Client: My target is a DUF3617 domain-containing protein from Hyphomonadaceae: MKFLIAGTTAALFLAGTAYGESLEINPGEWTYTTSGTMEMMGMNMPVPEESETECVTEEDAVFDSDDIADENCELSLTDSTSTSQTYSMMCDAEGTTMTGEVFISVEDGGNSVALTTSMQGETEMGAMQINVNVAGERIGQCQ

The starting nanobody, numbered sequentially along its chain, is: QVQLQESGGGLVQPGGSLRLSCAASGTTSVVEIYGWYRQAPGKERELVASIFFNDTTVYAESVEGRFTISRDNVKNTLYLQMNSLKPEDTAMYYCRDIIDGSWGQGTQVTVSS

Consultant: All structures and effects here are computed, not measured, and come from comparing predicted interfaces.

Client: In the first trial, do binder mutations S50R and F53L make the association less stable?

Consultant: Yes, it is predicted to be far less stable. In CDR2, S50 touches target M125, and F53 lies against target M38 and M45 through P48. The variant has no reliable placement. Arginine may crowd a greasy spot while leucine covers less surface, but the effects can't be separated.

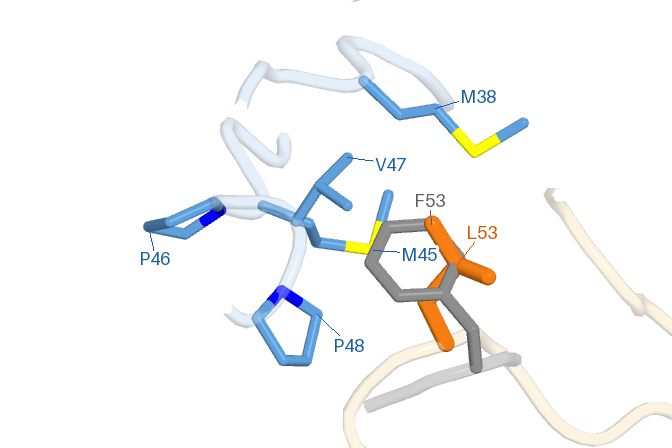
F53L overlaid on the earlier pose near target M38 and M45 through P48, with the old side chain gray, the new one orange and target residues blue. Throughout, dashed lines are the polar contacts of just the one model drawn; the discussion ignores those that don't recur across predictions.

Client: Give a verdict on I33E with I98D: tighter, looser or the same?

Consultant: Much looser, by prediction, with no dependable pose. I33 in CDR1 nestles against target M38, M40 and M125. I98 in CDR3 also meets M125, and its backbone hydrogen-bonds to target T96. Burying acids among methionines is probably costly.

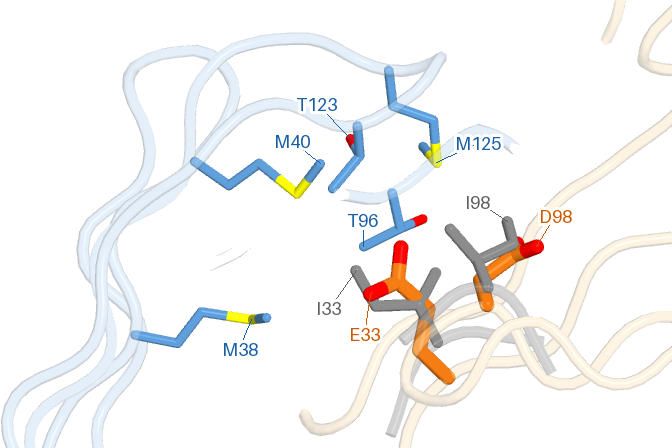
I33E and I98D overlaid on the earlier pose near target M38, M40, T96 and M125.

Client: Compared with the template, our best design so far, does I33G with I99V improve binding?

Consultant: No, predicted binding declines steeply, and the model can't settle on a complex. Glycine removes the side chain facing target M38, M40 and M125, while valine shortens the CDR3 residue touching target M128. No charge is added, so lost hydrophobic bulk is a plausible cause.

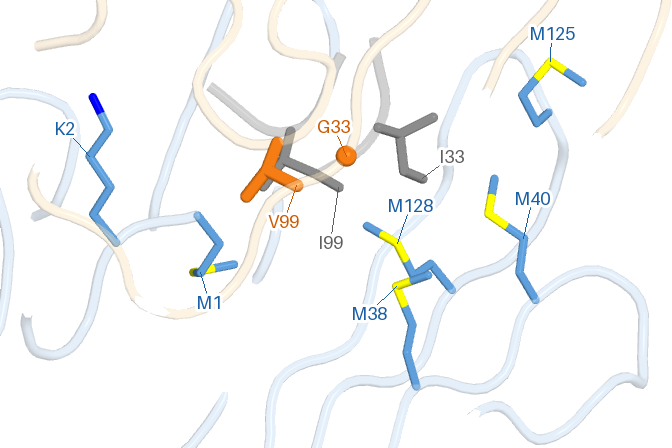
I33G and I99V with target M38, M40, M125 and M128.

Client: Is V58K harmful or helpful?

Consultant: Helpful, the predictions suggest, so it joins the template. V58 in CDR2 touches target M41, whereas K58 reaches M43 as well. Lysine's long hydrocarbon stem can probably lie along the methionines while its charged tip stays in water.

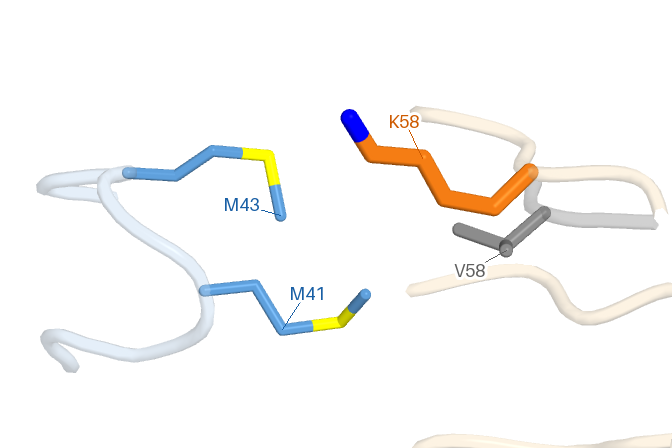
V58K with target M41 and M43.

Client: Does F52P destabilize the complex?

Consultant: Yes, the computed association becomes far less stable. The template's F52, in CDR2, sits among target M40, M41, M43, M45 and M125, and flexible methionines mold well around an aromatic ring. With proline, no trustworthy arrangement emerges. It removes that ring and may also distort the backbone.

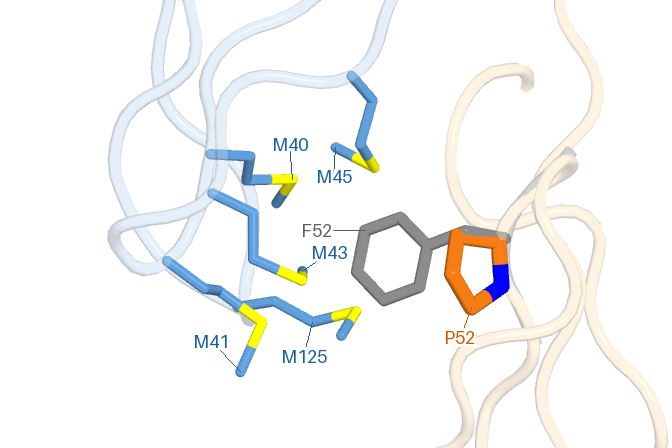
F52P overlaid on the earlier pose amid target M40, M41, M43, M45 and M125.

Client: And I98L: tighter, looser or the same?

Consultant: Far looser, as modelled, and the docking becomes uncertain. I98 touches target M125 and makes the backbone hydrogen bond to target T96. Leucine could in principle do both, so the contacts don't explain this. Perhaps isoleucine's branching next to the backbone helps hold CDR3 in shape.

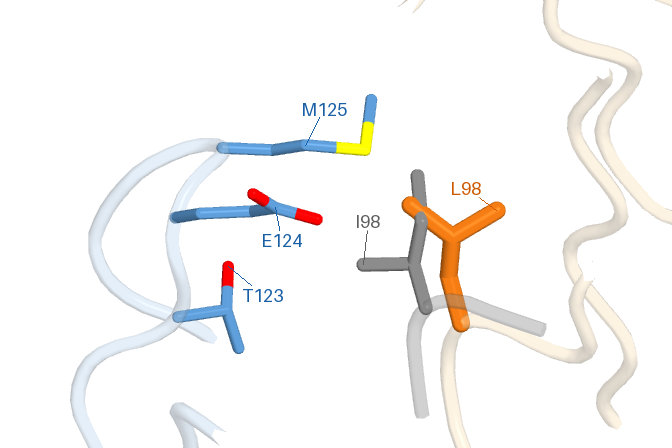
I98L with target T123, E124 and M125.

Client: Does I99L with D100R bind better than the template?

Consultant: Yes, predicted binding improves, and both mutations carry forward. L99 keeps the contact with target M128 and adds M38. Next to it in CDR3, D100 sits close to the like-charged target D70, whereas R100 forms a salt bridge with D70 and touches target G7. Binder F52 loses contact with target M125. Broader packing and the replacement of repulsion with attraction could both contribute.

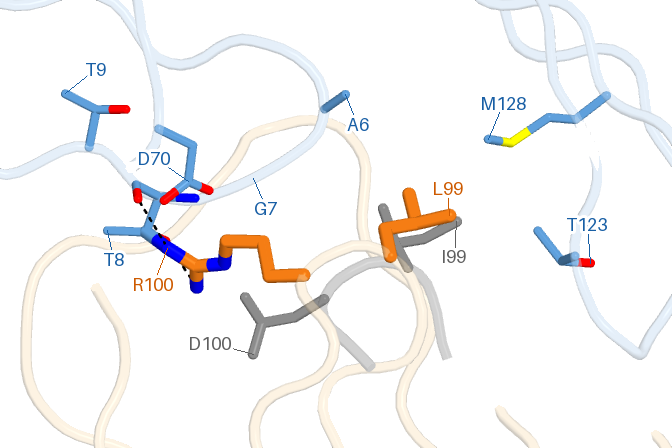
I99L and D100R with target G7, D70 and M128.

Client: Is F52Y with R100K a help or a harm?

Consultant: A harm, according to the model. Y52 keeps target M40 and M45 but loses M41 and M43, and binder K58 also lets go of M41. K100 only grazes target D70, N72 and A93, without arginine's salt bridge. Tyrosine's hydroxyl may suit the methionines poorly, or lysine's shorter reach may matter.

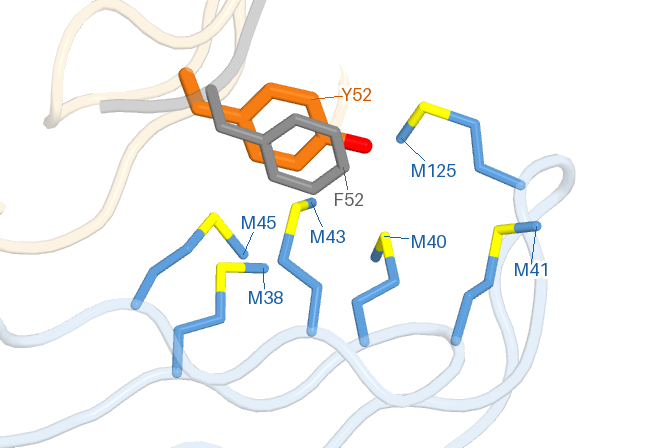
F52Y with target M40, M41, M43 and M45.

Client: Do S50K and R96V make the association less stable?

Consultant: Yes, far less stable in the prediction, with no clear binding geometry. The template's S50 just brushes target M125, so a long, charged lysine may not fit there. R96 in CDR3 hydrogen-bonds to the backbone of target E94, which a valine side chain cannot do. Either mutation could be responsible.

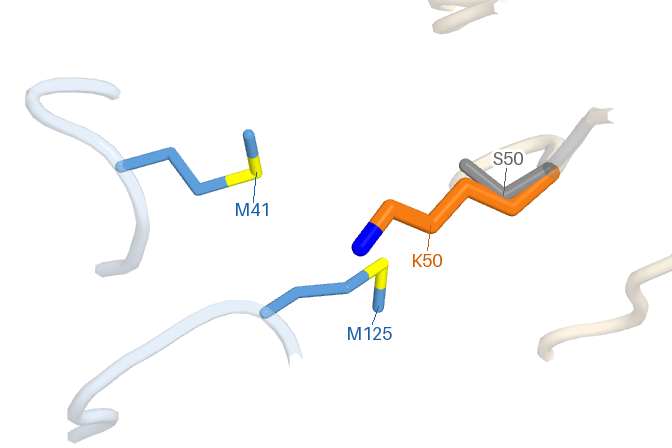
S50K overlaid on the earlier pose near target M41 and M125.

Client: What is the verdict on S29G with T56I?

Consultant: Looser, the model says. S29 in CDR1 skims target L4, A6 and G7, while G29 skims only A6. In CDR2, residue 56 touches target M43 either way, and binder F52 regains target M125. These small shifts don't readily explain the decline, though glycine might make CDR1 floppier.

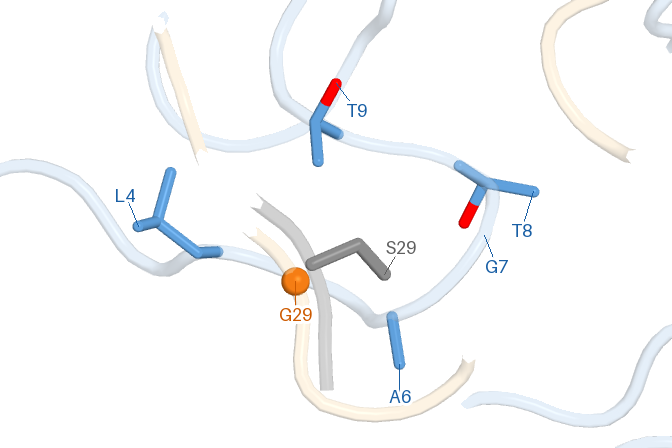
S29G with target L4, A6 and G7.

Client: Does L99S improve on the template?

Consultant: No, expected binding drops sharply. L99 rests against target M38 and M128, and with serine the nanobody finds no convincing position. As this is the only mutation, it suggests that a small polar group can't replace the hydrophobic side chain here.

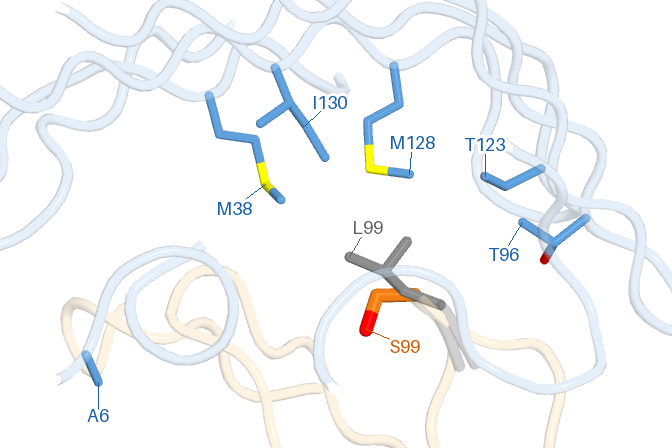
L99S with target M38, T96, M128 and I130.

Client: Is F52D with R100S harmful or helpful?

Consultant: Very harmful, on the computed evidence, and the pose is unresolved. Aspartate puts a charge where F52 meets target M40, M41, M43 and M45. Serine gives up R100's salt bridge to target D70 and its contact with G7. Both losses probably hurt, in unknown shares.

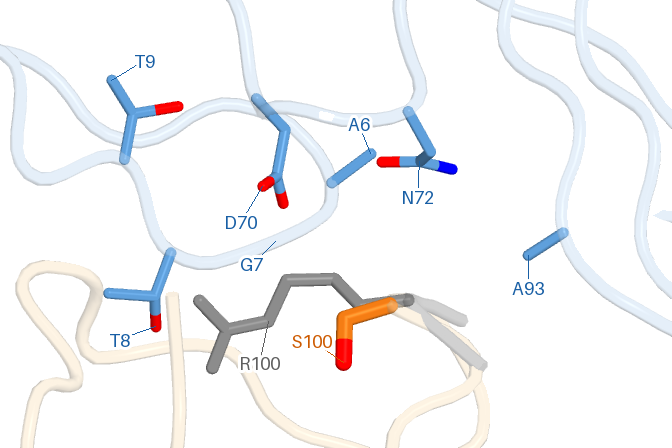
R100S overlaid on the earlier pose near target G7, D70, N72 and A93.

Client: Does F52K with F53L weaken the association?

Consultant: Yes, it is predicted to weaken greatly, leaving no credible complex. The template's neighboring rings cover target M38, M40, M41, M43 and M45 through P48, and both go at once. A lysine at 52 may have to bury its charge, unlike the one at 58. F53L is again paired, so its own effect stays unclear.

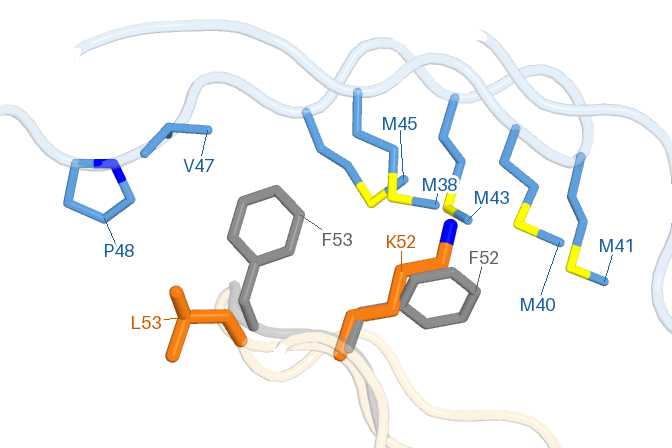
F52K and F53L overlaid on the earlier pose near target M38, M40, M43, M45 and V47.

Client: Tighter, looser or the same for T27Q with I33Y?

Consultant: Much looser in the model, which can't place the variant with any assurance. T27 in CDR1 touches target L4, and I33 fits against target M38, M40 and M125. Tyrosine may be too bulky there. That would suggest a snug, nonpolar site, although every mutation at 33 so far comes with a partner.

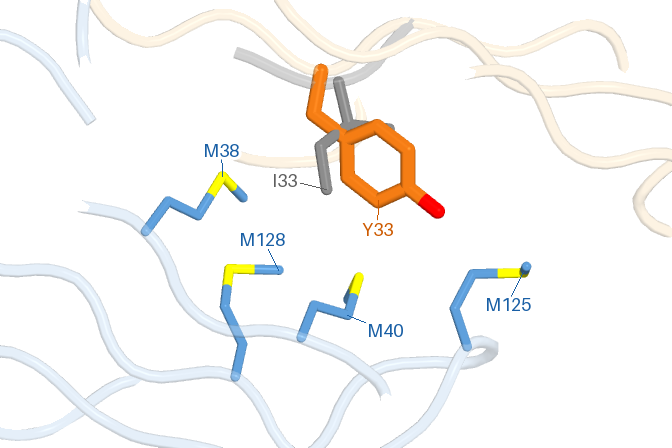
I33Y with target M38, M40, M125 and M128.

Client: Against the template, does E32D with F53H improve binding?

Consultant: Yes, modelled binding improves, and both enter the template. Residue 32 in CDR1 has no consistent target contact before or after. H53 keeps target M38 and V47, gives up packing against M45, P46 and P48, and hydrogen-bonds to the M45 backbone. Binder F52 gains target M38 and M125 but loses M43. A flat ring that can also hydrogen-bond seems to suit this spot, though an indirect effect of E32D remains possible.

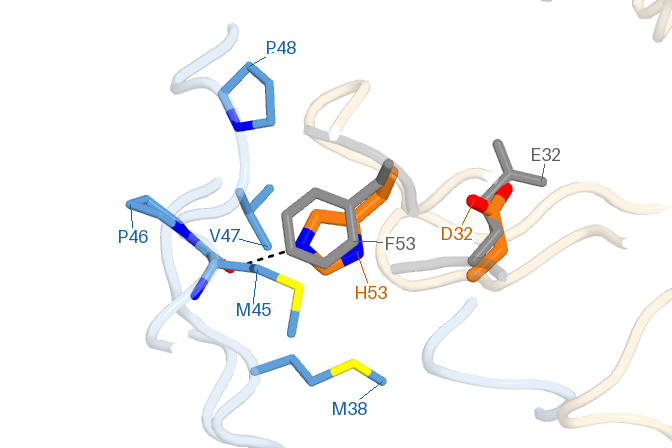
F53H and E32D with target M38, M45, P46, V47 and P48.

Client: Is L99I harmful or helpful?

Consultant: Harmful, by prediction, so leucine stays. I99 holds target M128 but loses M38, and a new contact between binder S50 and target M125 doesn't compensate. This isolated reversal suggests that leucine, branching farther from the backbone, spans the methionines better.

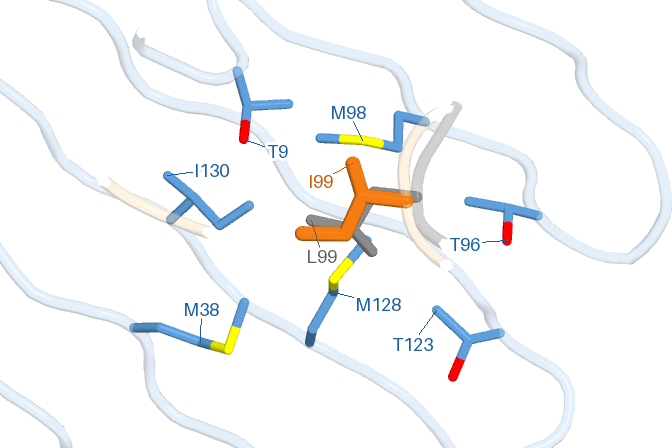
L99I with target M38, M128 and I130.

Client: Which design is best overall?

Consultant: The one carrying E32D, F53H, V58K, I99L and D100R. It is predicted to bind far better than the starting nanobody, with a confidently modelled interface: QVQLQESGGGLVQPGGSLRLSCAASGTTSVVDIYGWYRQAPGKERELVASIFHNDTTKYAESVEGRFTISRDNVKNTLYLQMNSLKPEDTAMYYCRDILRGSWGQGTQVTVSS

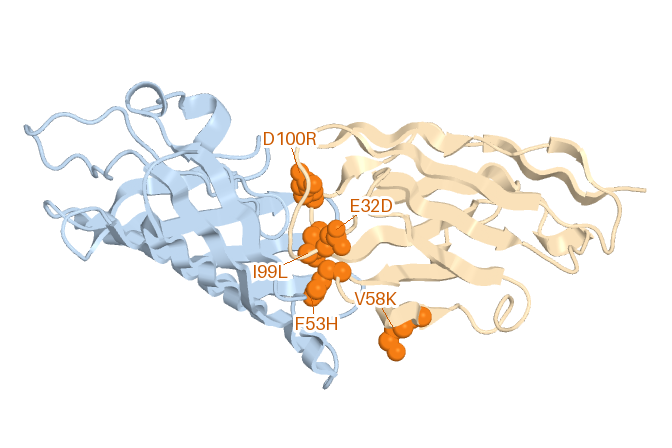
The final complex, with the target pale blue, the binder pale orange and side chains that differ from the start as orange spheres.

Client: What does this target want from a binder?

Consultant: The predictions favor well-fitted hydrophobic side chains against its methionines. Binder I33 and F52 meet target M38, M40 and M125, with F52 also reaching M45, and L99 spans target M38 and M128. Shape matters as well as greasiness, since 98 prefers isoleucine and 99 prefers leucine. Binder K58 offers a long stem to target M41 and M43.

Around that core, the favored design has well-placed polar partners. H53 hydrogen-bonds to the backbone of target M45, and the I98 backbone to target T96. R96 and R100 form salt bridges with target E124 and D70 respectively, while framework Y37 and W103 hydrogen-bond to target E124 and E94.

The clearest things to avoid are proline at 52, leucine at 98 and serine at 99. Paired mutations also argue, less directly, against charges at 33, 52 or 98, glycine or tyrosine at 33, long basic residues at 50, and losing either arginine at 96 or 100.